Designing a nanobody against a Trueperaceae HTH domain-containing protein

The starting design is a nanobody that sits against a mostly helical surface of its target, an HTH domain-containing protein from a Trueperaceae bacterium. All structures and binding effects described here are computed predictions, not laboratory measurements.

Target sequence: MTRASPQTSTPPKATRDALLEELLRAKPAGLTLDELAGRLGVTRTAVRQQVTALERDGLVVHVGSRPSGRRPSRTYGLTHQGLESFPRRYDLLSLNLFRAIRERVGDDTAEEVLMTMADDVAAEWLPYLVGLDPEARRAAVVTILDQLGYHAAVAPGGVGVAAVNCVFHNVANETRAVCRFDERLVSLLLGEPLGLTSCMADGESSCVFARLAEAQKGQGPP

Starting design: QVQLVESGGGSAQPGGSLRLSCAVSGSGVTPKSAGWFRQAPGKQRELVARIGVGSGLTNYADSVKGRFTISRDNGWNTVYLQSNSLKPEDSAVYYCNVLMRSEGRTELEFYWGQGTQVTVSS

Predicted starting complex, target first:
Amino acid sequence: MTRASPQTSTPPKATRDALLEELLRAKPAGLTLDELAGRLGVTRTAVRQQVTALERDGLVVHVGSRPSGRRPSRTYGLTHQGLESFPRRYDLLSLNLFRAIRERVGDDTAEEVLMTMADDVAAEWLPYLVGLDPEARRAAVVTILDQLGYHAAVAPGGVGVAAVNCVFHNVANETRAVCRFDERLVSLLLGEPLGLTSCMADGESSCVFARLAEAQKGQGPP
Amino acid sequence: QVQLVESGGGSAQPGGSLRLSCAVSGSGVTPKSAGWFRQAPGKQRELVARIGVGSGLTNYADSVKGRFTISRDNGWNTVYLQSNSLKPEDSAVYYCNVLMRSEGRTELEFYWGQGTQVTVSS
């Protein structure tokens, strides 16, 4: 009977989270398996199993050693990915920053800041879209929007795009400028003026960006 | 008003080098991205190299990785393409571009040079 590949079982979530928390507290030196076992109140074997799984997942790594007589003990710490697994409040920062901007410089200028941000995002991708026929360009834009977190697809009818994740959801609850950000970004990437015909900020299931019937709506400079 | 002028093209032998330059004038602002494209006869224009202002990242076509290097001066008045280990397949018209919203404009646009010929003898 051949032994199956080692199981890649996920350790129990409560113990896994507790182990990650202890490593967060022990930066930068890390902890040995024995120290982890002691802090968590579990066996060294259980800790080794958890650490092996976390190493496989890219969250934990060997960071050093601690002297112990003739044979040093390995210490383990969090990778960058492991540090980023903890809750971040970038939503809180971005929302309060946007509110502060609006209060200090007014709604129109705050919206111009968002439009500049859309230009900056588009500028990283637009060179890759040069020369693509419309179908190839739409496919590439869907891929770009997915990398940005939008979970996009080609819209029904084949000319626009639909996105089911509002990347700036919390800001969208306070201002429709975020929807104009998305509209500008998608229009720039597709190379034509698109309008928002369905919006999650209005309770719809997705944001749909579709070709404008007349160039006068959503046209560029006044 | 925005003008891009390429220079530094010409003939090279296989294995040789050329340094292409693109002078950018009339913009009034820093571009958001700069790049070099090339077009051989009967082919579509293709991206060779780009450099992003916001990200600082450079990207290269697979066919030129390790041989070509894009760079710029501190003021973004000149964008360069150092083209080493040239091959006959590199023969093309090379176009520089910048992506920017020029002063007094509301739209983000590509601006292109007229192109400079690179010919690598076979």
């Amino acid at each position: 009977m051949t032994r199956a590949s080692p199981q890649t079982s996920t350790p129990p979530k409560a113990t896994r989270d507790a182990l990650l928390e202890e490593l967060l507290r022990a930066k930068p030196a890390g902890l040995t398996l024995d120290e982890l076992a002691g802090r968590l109140g579990v066996t060294r074997t259980a800790v080794r199993q958890q650490v092996t799984a976390l190493e496989r997942d890219g969250l934990v790594v060997h960071v050093g050693s601690r002297p112990s007589g003739r044979r040093p003990s390995r210490t383990y710490g969090l990778t960058h990915q492991g540090l980023e697994s903890f809750p971040r409040r970038y939503d809180l920062l971005s929302l309060n920053l946007f509110r502060a901007i609006r209060e200090r410089v007014g709604d129109d200028t705050a919206e111009e800041v968002l439009m500049t941000m859309a230009d900056d995002v588009a500028a990283e991708w637009l060179p890759y879209l040069v020369g693509l026929d419309p179908e190839a360009r739409r496919a590439a834009v869907v891929t770009i929007l997915d990398q940005l977190g939008y979970h996009a697809a080609v819209a029904p009818g084949g000319v626009g795009v639909a996105a089911v994740n509002c990347v700036f959801h919390n800001v969208a609850n306070e201002t429709r400028a975020v929807c104009r950000f998305d509209e500008r970004l998608v229009s720039l990437l597709l190379g034509e003026p698109l309008g928002l015909t369905s919006c999650m900020a209005d309770g719809e299931s997705s944001c749909v960006f579709a070709r404008l019937a007349e160039a006068q709506k959503g046209q560029g400079p006044p | 008003q925005v003008q891009l002028v390429e220079s530094g093209g010409g003939s090279a032998q296989p294995g040789g080098s050329l340094r292409l330059s693109c002078a950018v004038s009339g913009s009034g602002v820093t571009p958001k991205s700069a790049g070099w494209f090339r077009q051989a006869p009967g082919k579509q224009r293709e991206l060779v190299a780009r450099i992003g202002v916001g990200s600082g990242l450079t990207n290269y076509a697979d066919s030129v990785k390790g041989r070509f290097t894009i760079s710029r001066d501190n003021g973004w008045n000149t964008v360069y393409l150092q083209s080493n280990s040239l091959k006959p397949e590199d023969s093309a018209v090379y176009y520089c571009n910048v992506l920017m919203r020029s002063e007094g404009r509301t739209e983000l646009e590509f601006y292109w040079g007229q192109g400079t010929q690179v010919t690598v003898s076979s």

Numbering runs sequentially along each chain and follows no antibody scheme. The binder's framework residues F37, L47 and W112, with L99 and F110 of CDR3, cover a largely nonpolar target patch: A123, L126, P127, Y128 and V130. Alongside it, binder K32, R50 and R101 form salt bridges with target D120, E124 and D119, respectively. CDR3 also reaches target R184 and L188. Each step edits the template, meaning the best binder so far.

1. S55Y/N59D changes two CDR2 residues: S55 hydrogen-bonds to target E124, while N59 lies against target Y128 and hydrogen-bonds to it. Predicted affinity is about the same, and the template stays. D59 keeps a bond to Y128, but Y55 makes no lasting contact, suggesting that the serine's bond is dispensable.

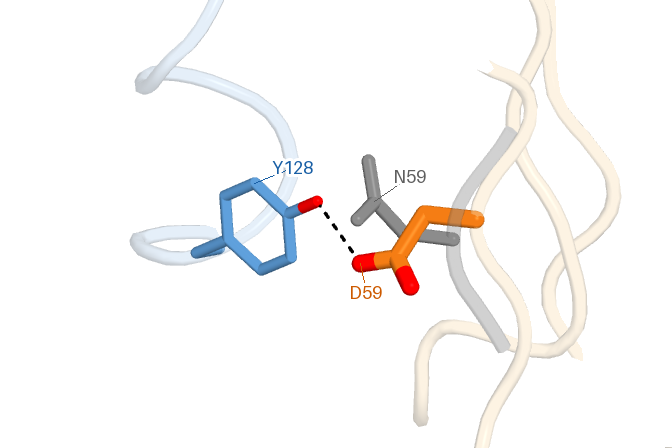
N59D beside target Y128, with the old side chain in gray, the new one in orange and the target in blue. The close-ups each come from a single predicted structure, whose polar contacts are dashed; the discussion ignores those that don't recur across predictions.

2. L99Q/F110L replaces the leucine resting on target A123 and L126 and the phenylalanine covering target L126, P127 and V130. Predicted affinity falls sharply. The variant has no reliable placement, so its contacts are unknown. A polar amide and a smaller side chain probably cover the nonpolar patch poorly, though their effects cannot be separated.

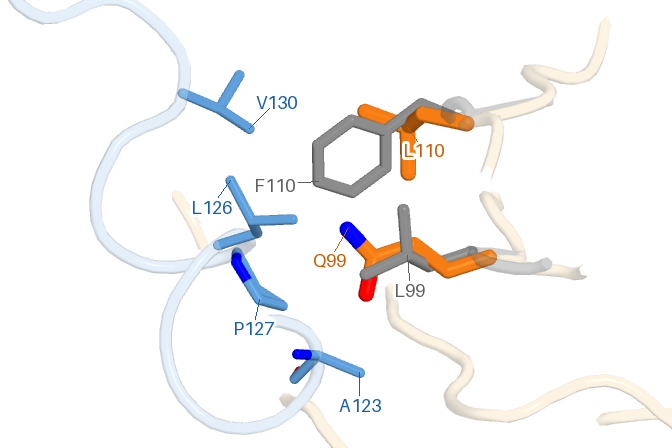
L99Q/F110L, overlaid on the template's pose, with target A123, L126, P127 and V130.

3. L99M/F110H alters the same pair, which together touch target A123, L126, P127 and V130. The modelled interaction gets weaker. In a shifted pose, M99 reaches A123, L126 and P127, but H110 retains only P127. Binder R50 loses its salt bridge to target E124, although it and binder S33 gain hydrogen bonds to the target backbone. These gains apparently cannot replace the bridge and the phenyl ring's broad coverage.

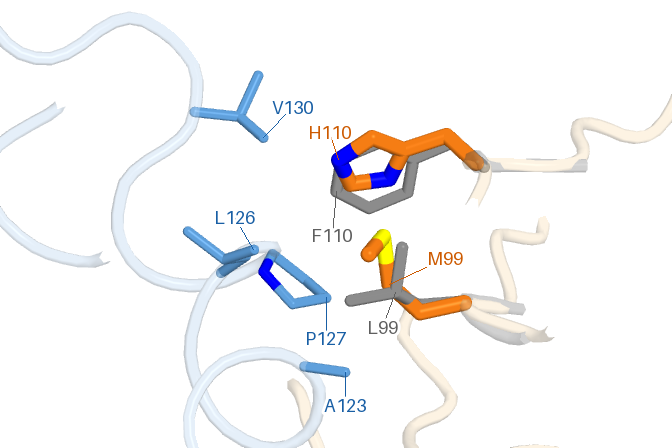
L99M/F110H with target A123, L126, P127 and V130, the template overlaid on the variant's pose.

4. R50G/L99S removes the arginine that pairs with target E124 and lies along P127 and Y128, plus the leucine on target A123 and L126. The pair is predicted to impair binding severely, and no dependable pose emerges. Both replacements are much smaller, so lost packing and a lost charge pair are plausible causes.

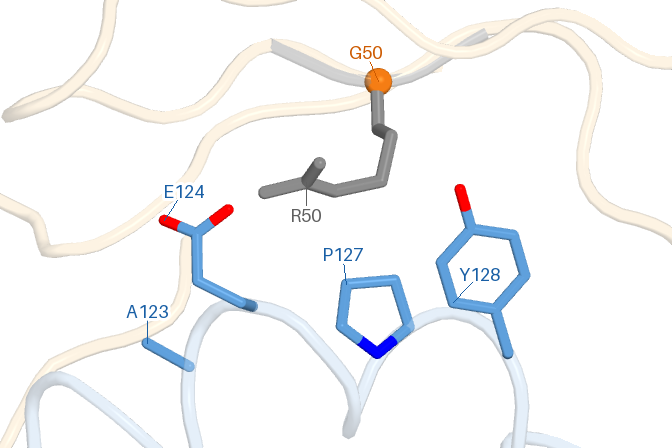
R50G, placed in the template's pose, near target A123, E124, P127 and Y128.

5. N59E/L99T exchanges the asparagine bonded to target Y128 and the leucine touching target A123 and L126. Predicted affinity is far lower, with the binder's position uncertain. Since an acid at position 59 is tolerated in step 1, suspicion falls on the short, polar threonine, although the longer glutamate may contribute.

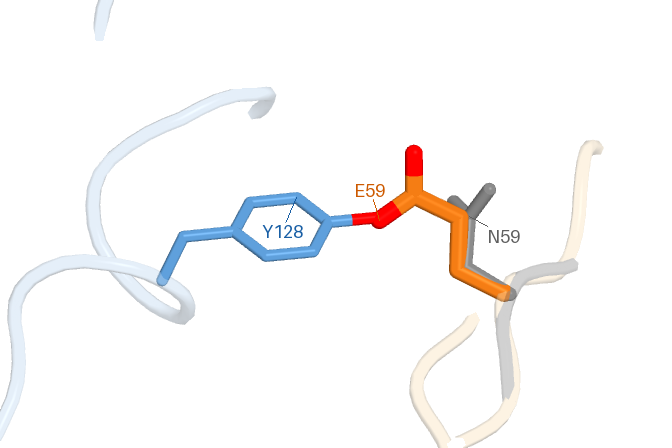
N59E next to target Y128, drawn on the template's pose.

6. L99Q/R101N puts amides in place of the leucine on target A123 and L126 and the arginine that pairs with target D119 near R184. This is predicted to be very harmful, and the binder cannot be placed with confidence. Giving up a nonpolar contact and a salt bridge together probably leaves CDR3 poorly anchored.

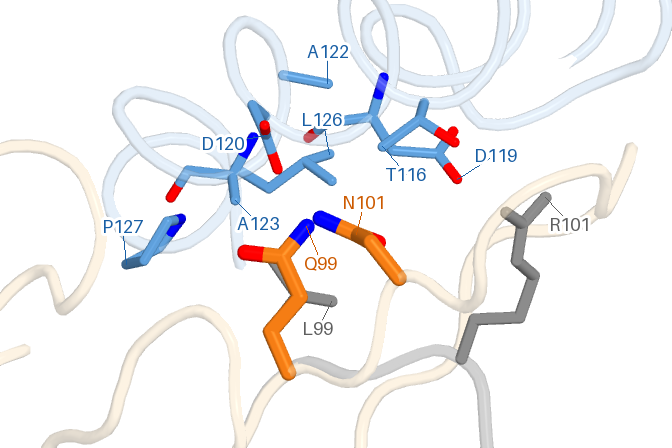
L99Q/R101N, overlaid on the template's pose, with target residues including D119, A123 and L126.

7. R101K/T106D edits that same partner of target D119, along with a threonine that has a backbone hydrogen bond to target R184. Predicted affinity rises, and this variant replaces the starting design as the template. K101 keeps the D119 salt bridge and remains near R184. D106 keeps the backbone bond and adds a salt bridge to R184. The new charge pair likely outweighs the aspartate's closeness to D119, but neither edit is tested alone.

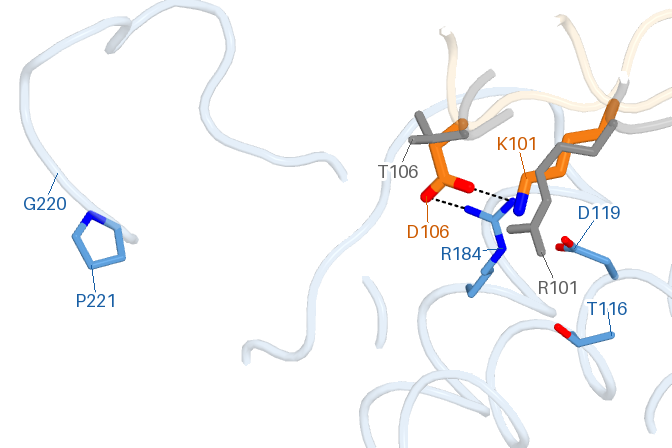
R101K/T106D with nearby target residues, including T116, D119 and R184.

8. K32R/S33R changes CDR1, where K32 pairs with target D120 and touches A123, and S33 just grazes target A123 and P127. The modelled interaction gets much weaker, leaving no trustworthy pose. Position 32 keeps its charge, so crowding from a long arginine in place of the small serine seems the likelier explanation.

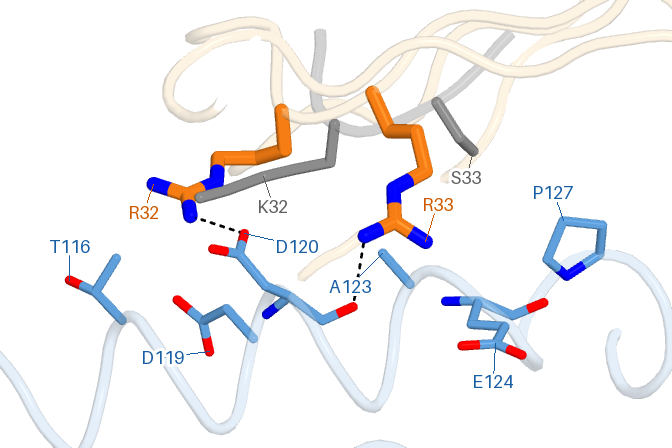
K32R/S33R facing target D120, A123, P127 and their neighbours.

9. G28I/S33N replaces a glycine with no lasting target contact and the serine at the edge of target A123 and P127. The edits are predicted to be harmless but bring no clear gain, so neither is kept. I28 does not engage the target, while N33 hydrogen-bonds to the backbone of A123. That bond may merely replace one made with water.

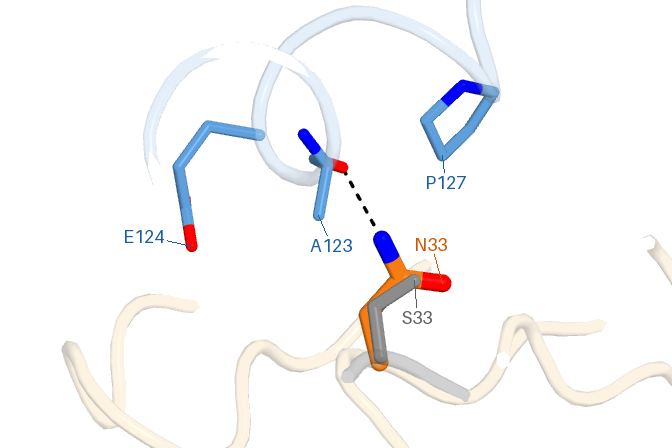
S33N alongside target A123, E124 and P127.

10. G54R/S102Y enlarges one residue in CDR2 and one in CDR3, neither of which steadily touches the target. Predicted affinity is higher, and both edits enter the template. R54 lies against target D120 and forms a salt bridge with it, while Y102 finds no consistent partner. Binder K32 and R50 lose their packing against target A123 and P127, respectively. The added bridge is the likeliest source of the gain, though an indirect effect of Y102 remains possible.

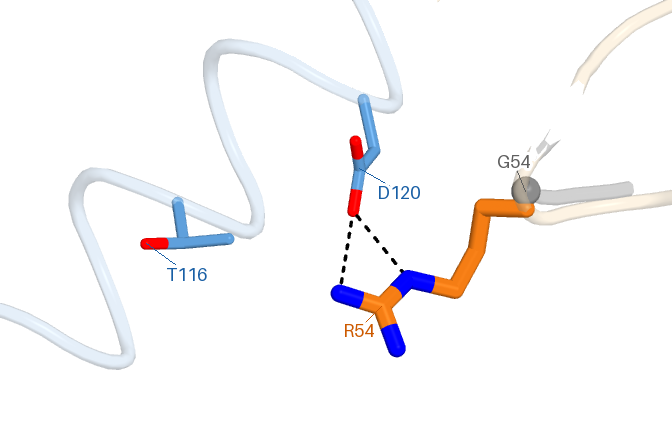
G54R near target T116 and D120.

11. G52K/V53A changes a glycine that brushes target E124 and a valine without a regular target contact. Predicted affinity falls steeply, and no settled pose is available to explain why. Lysine might seem suited to the nearby acid, but there may be no room for it, or the smaller alanine may support CDR2 less well.

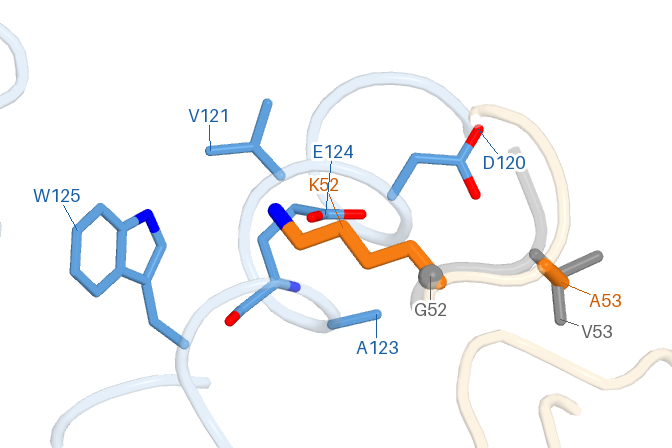
G52K/V53A, set on the template's pose, with target D120, V121, A123, E124 and W125.

12. R54P/N59R replaces the arginine paired with target D120 and an asparagine that now only skims target Y128. Together they are predicted to impair binding. P54 scarcely reaches D120, R59 rests against Y128, and binder D106 loses its salt bridge to target R184. The new packing apparently does not repay the lost charge pairs, and proline may also constrain the loop.

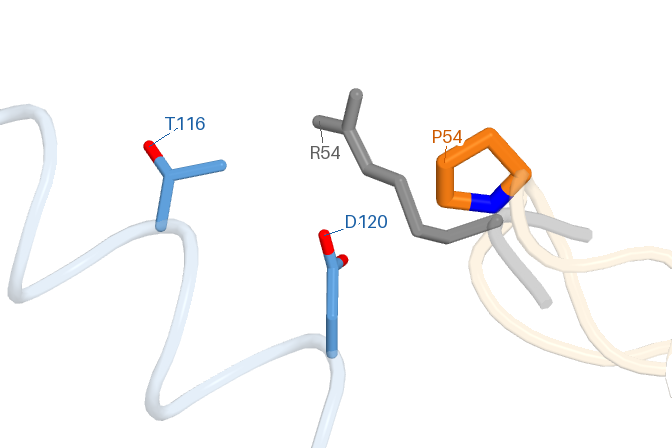
R54P with target T116 and D120.

13. S33R/R54G changes the serine now resting on target A123 and returns the arginine paired with target D120 to glycine. Predicted affinity is much lower, and the pose is unresolved. Earlier templates dock with G54, so losing that bridge seems insufficient to explain this. S33R also appears in step 8, which strengthens the inference that arginine fits poorly at position 33.

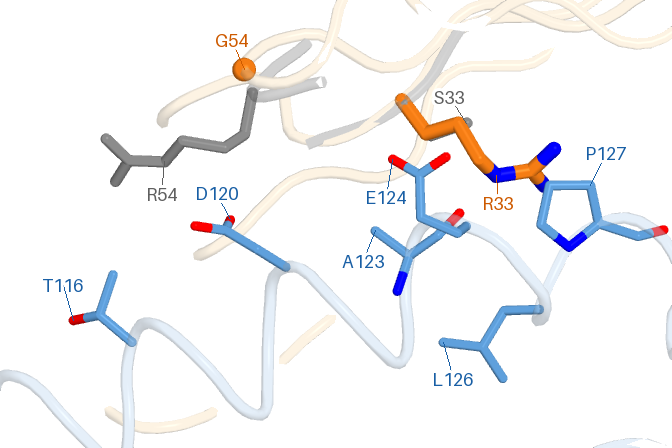
S33R/R54G, overlaid on the template's pose, with target residues including D120, A123 and P127.

14. S55R/L108I edits the serine bonded to target E124 and the leucine nestled against target D119 and L188. The modelled interaction becomes far weaker, and the new contacts cannot be read reliably. Isoleucine branches closer to the backbone and may fit the leucine's space badly. Position 55 accepts a bulky tyrosine in step 1, but arginine adds charge near binder R50 and R54, so either edit could be responsible.

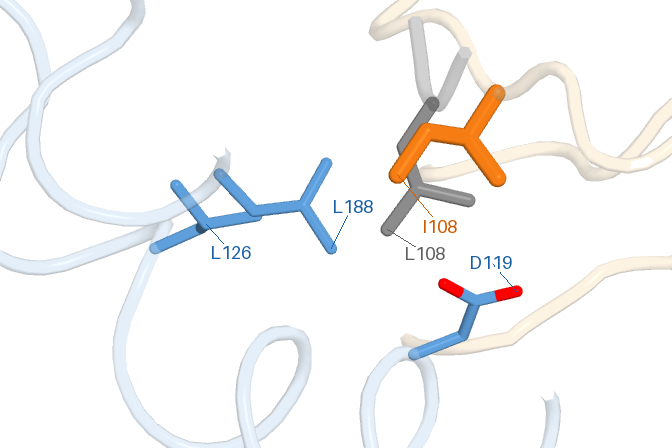
L108I among target D119, L126 and L188, drawn on the template's pose.

15. G52P/S55A replaces the glycine lightly touching target E124 and the serine hydrogen-bonded to it. The combination is predicted to be harmful and is not kept. P52 still only brushes E124, and A55 loses steady contact, although binder R50 and K101 gain contacts. Because losing the serine's bond is tolerated in step 1, strain from proline in CDR2 is the more plausible cause.

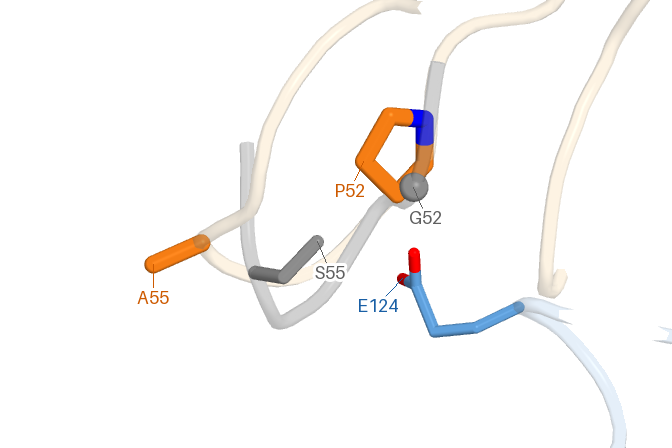
G52P/S55A beside target E124.

The best design overall is the template from step 10, which carries G54R/R101K/S102Y/T106D. Its predicted affinity is far higher than that of the starting design, and its interface is modelled with confidence.

Final design: QVQLVESGGGSAQPGGSLRLSCAVSGSGVTPKSAGWFRQAPGKQRELVARIGVRSGLTNYADSVKGRFTISRDNGWNTVYLQSNSLKPEDSAVYYCNVLMKYEGRDELEFYWGQGTQVTVSS

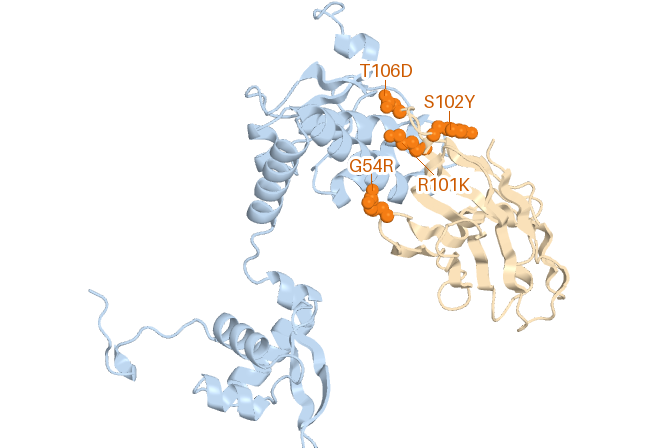
The whole final complex, with the target in pale blue, the binder in pale orange and the side chains changed by G54R/R101K/S102Y/T106D as orange spheres.

For this target, the predictions favor a nonpolar core bordered by complementary charges. Binder F37, L47, L99, F110 and W112 supply large hydrophobic side chains for target A123, L126, P127, Y128 and V130, while binder L108 covers target L188. Positive side chains at binder positions 32, 50, 54 and 101 meet the target's acidic D119, D120 and E124, and an aspartate at 106 meets target R184.

The predictions disfavor small or polar replacements in that core, removal of the salt bridges, arginine at 33, and lysine or proline in place of G52. They also give reason to keep leucine at 99 and 108. Extra positive charge appears useful only where it has room to reach an acid. Because every step pairs two edits, these preferences for individual positions remain inferences.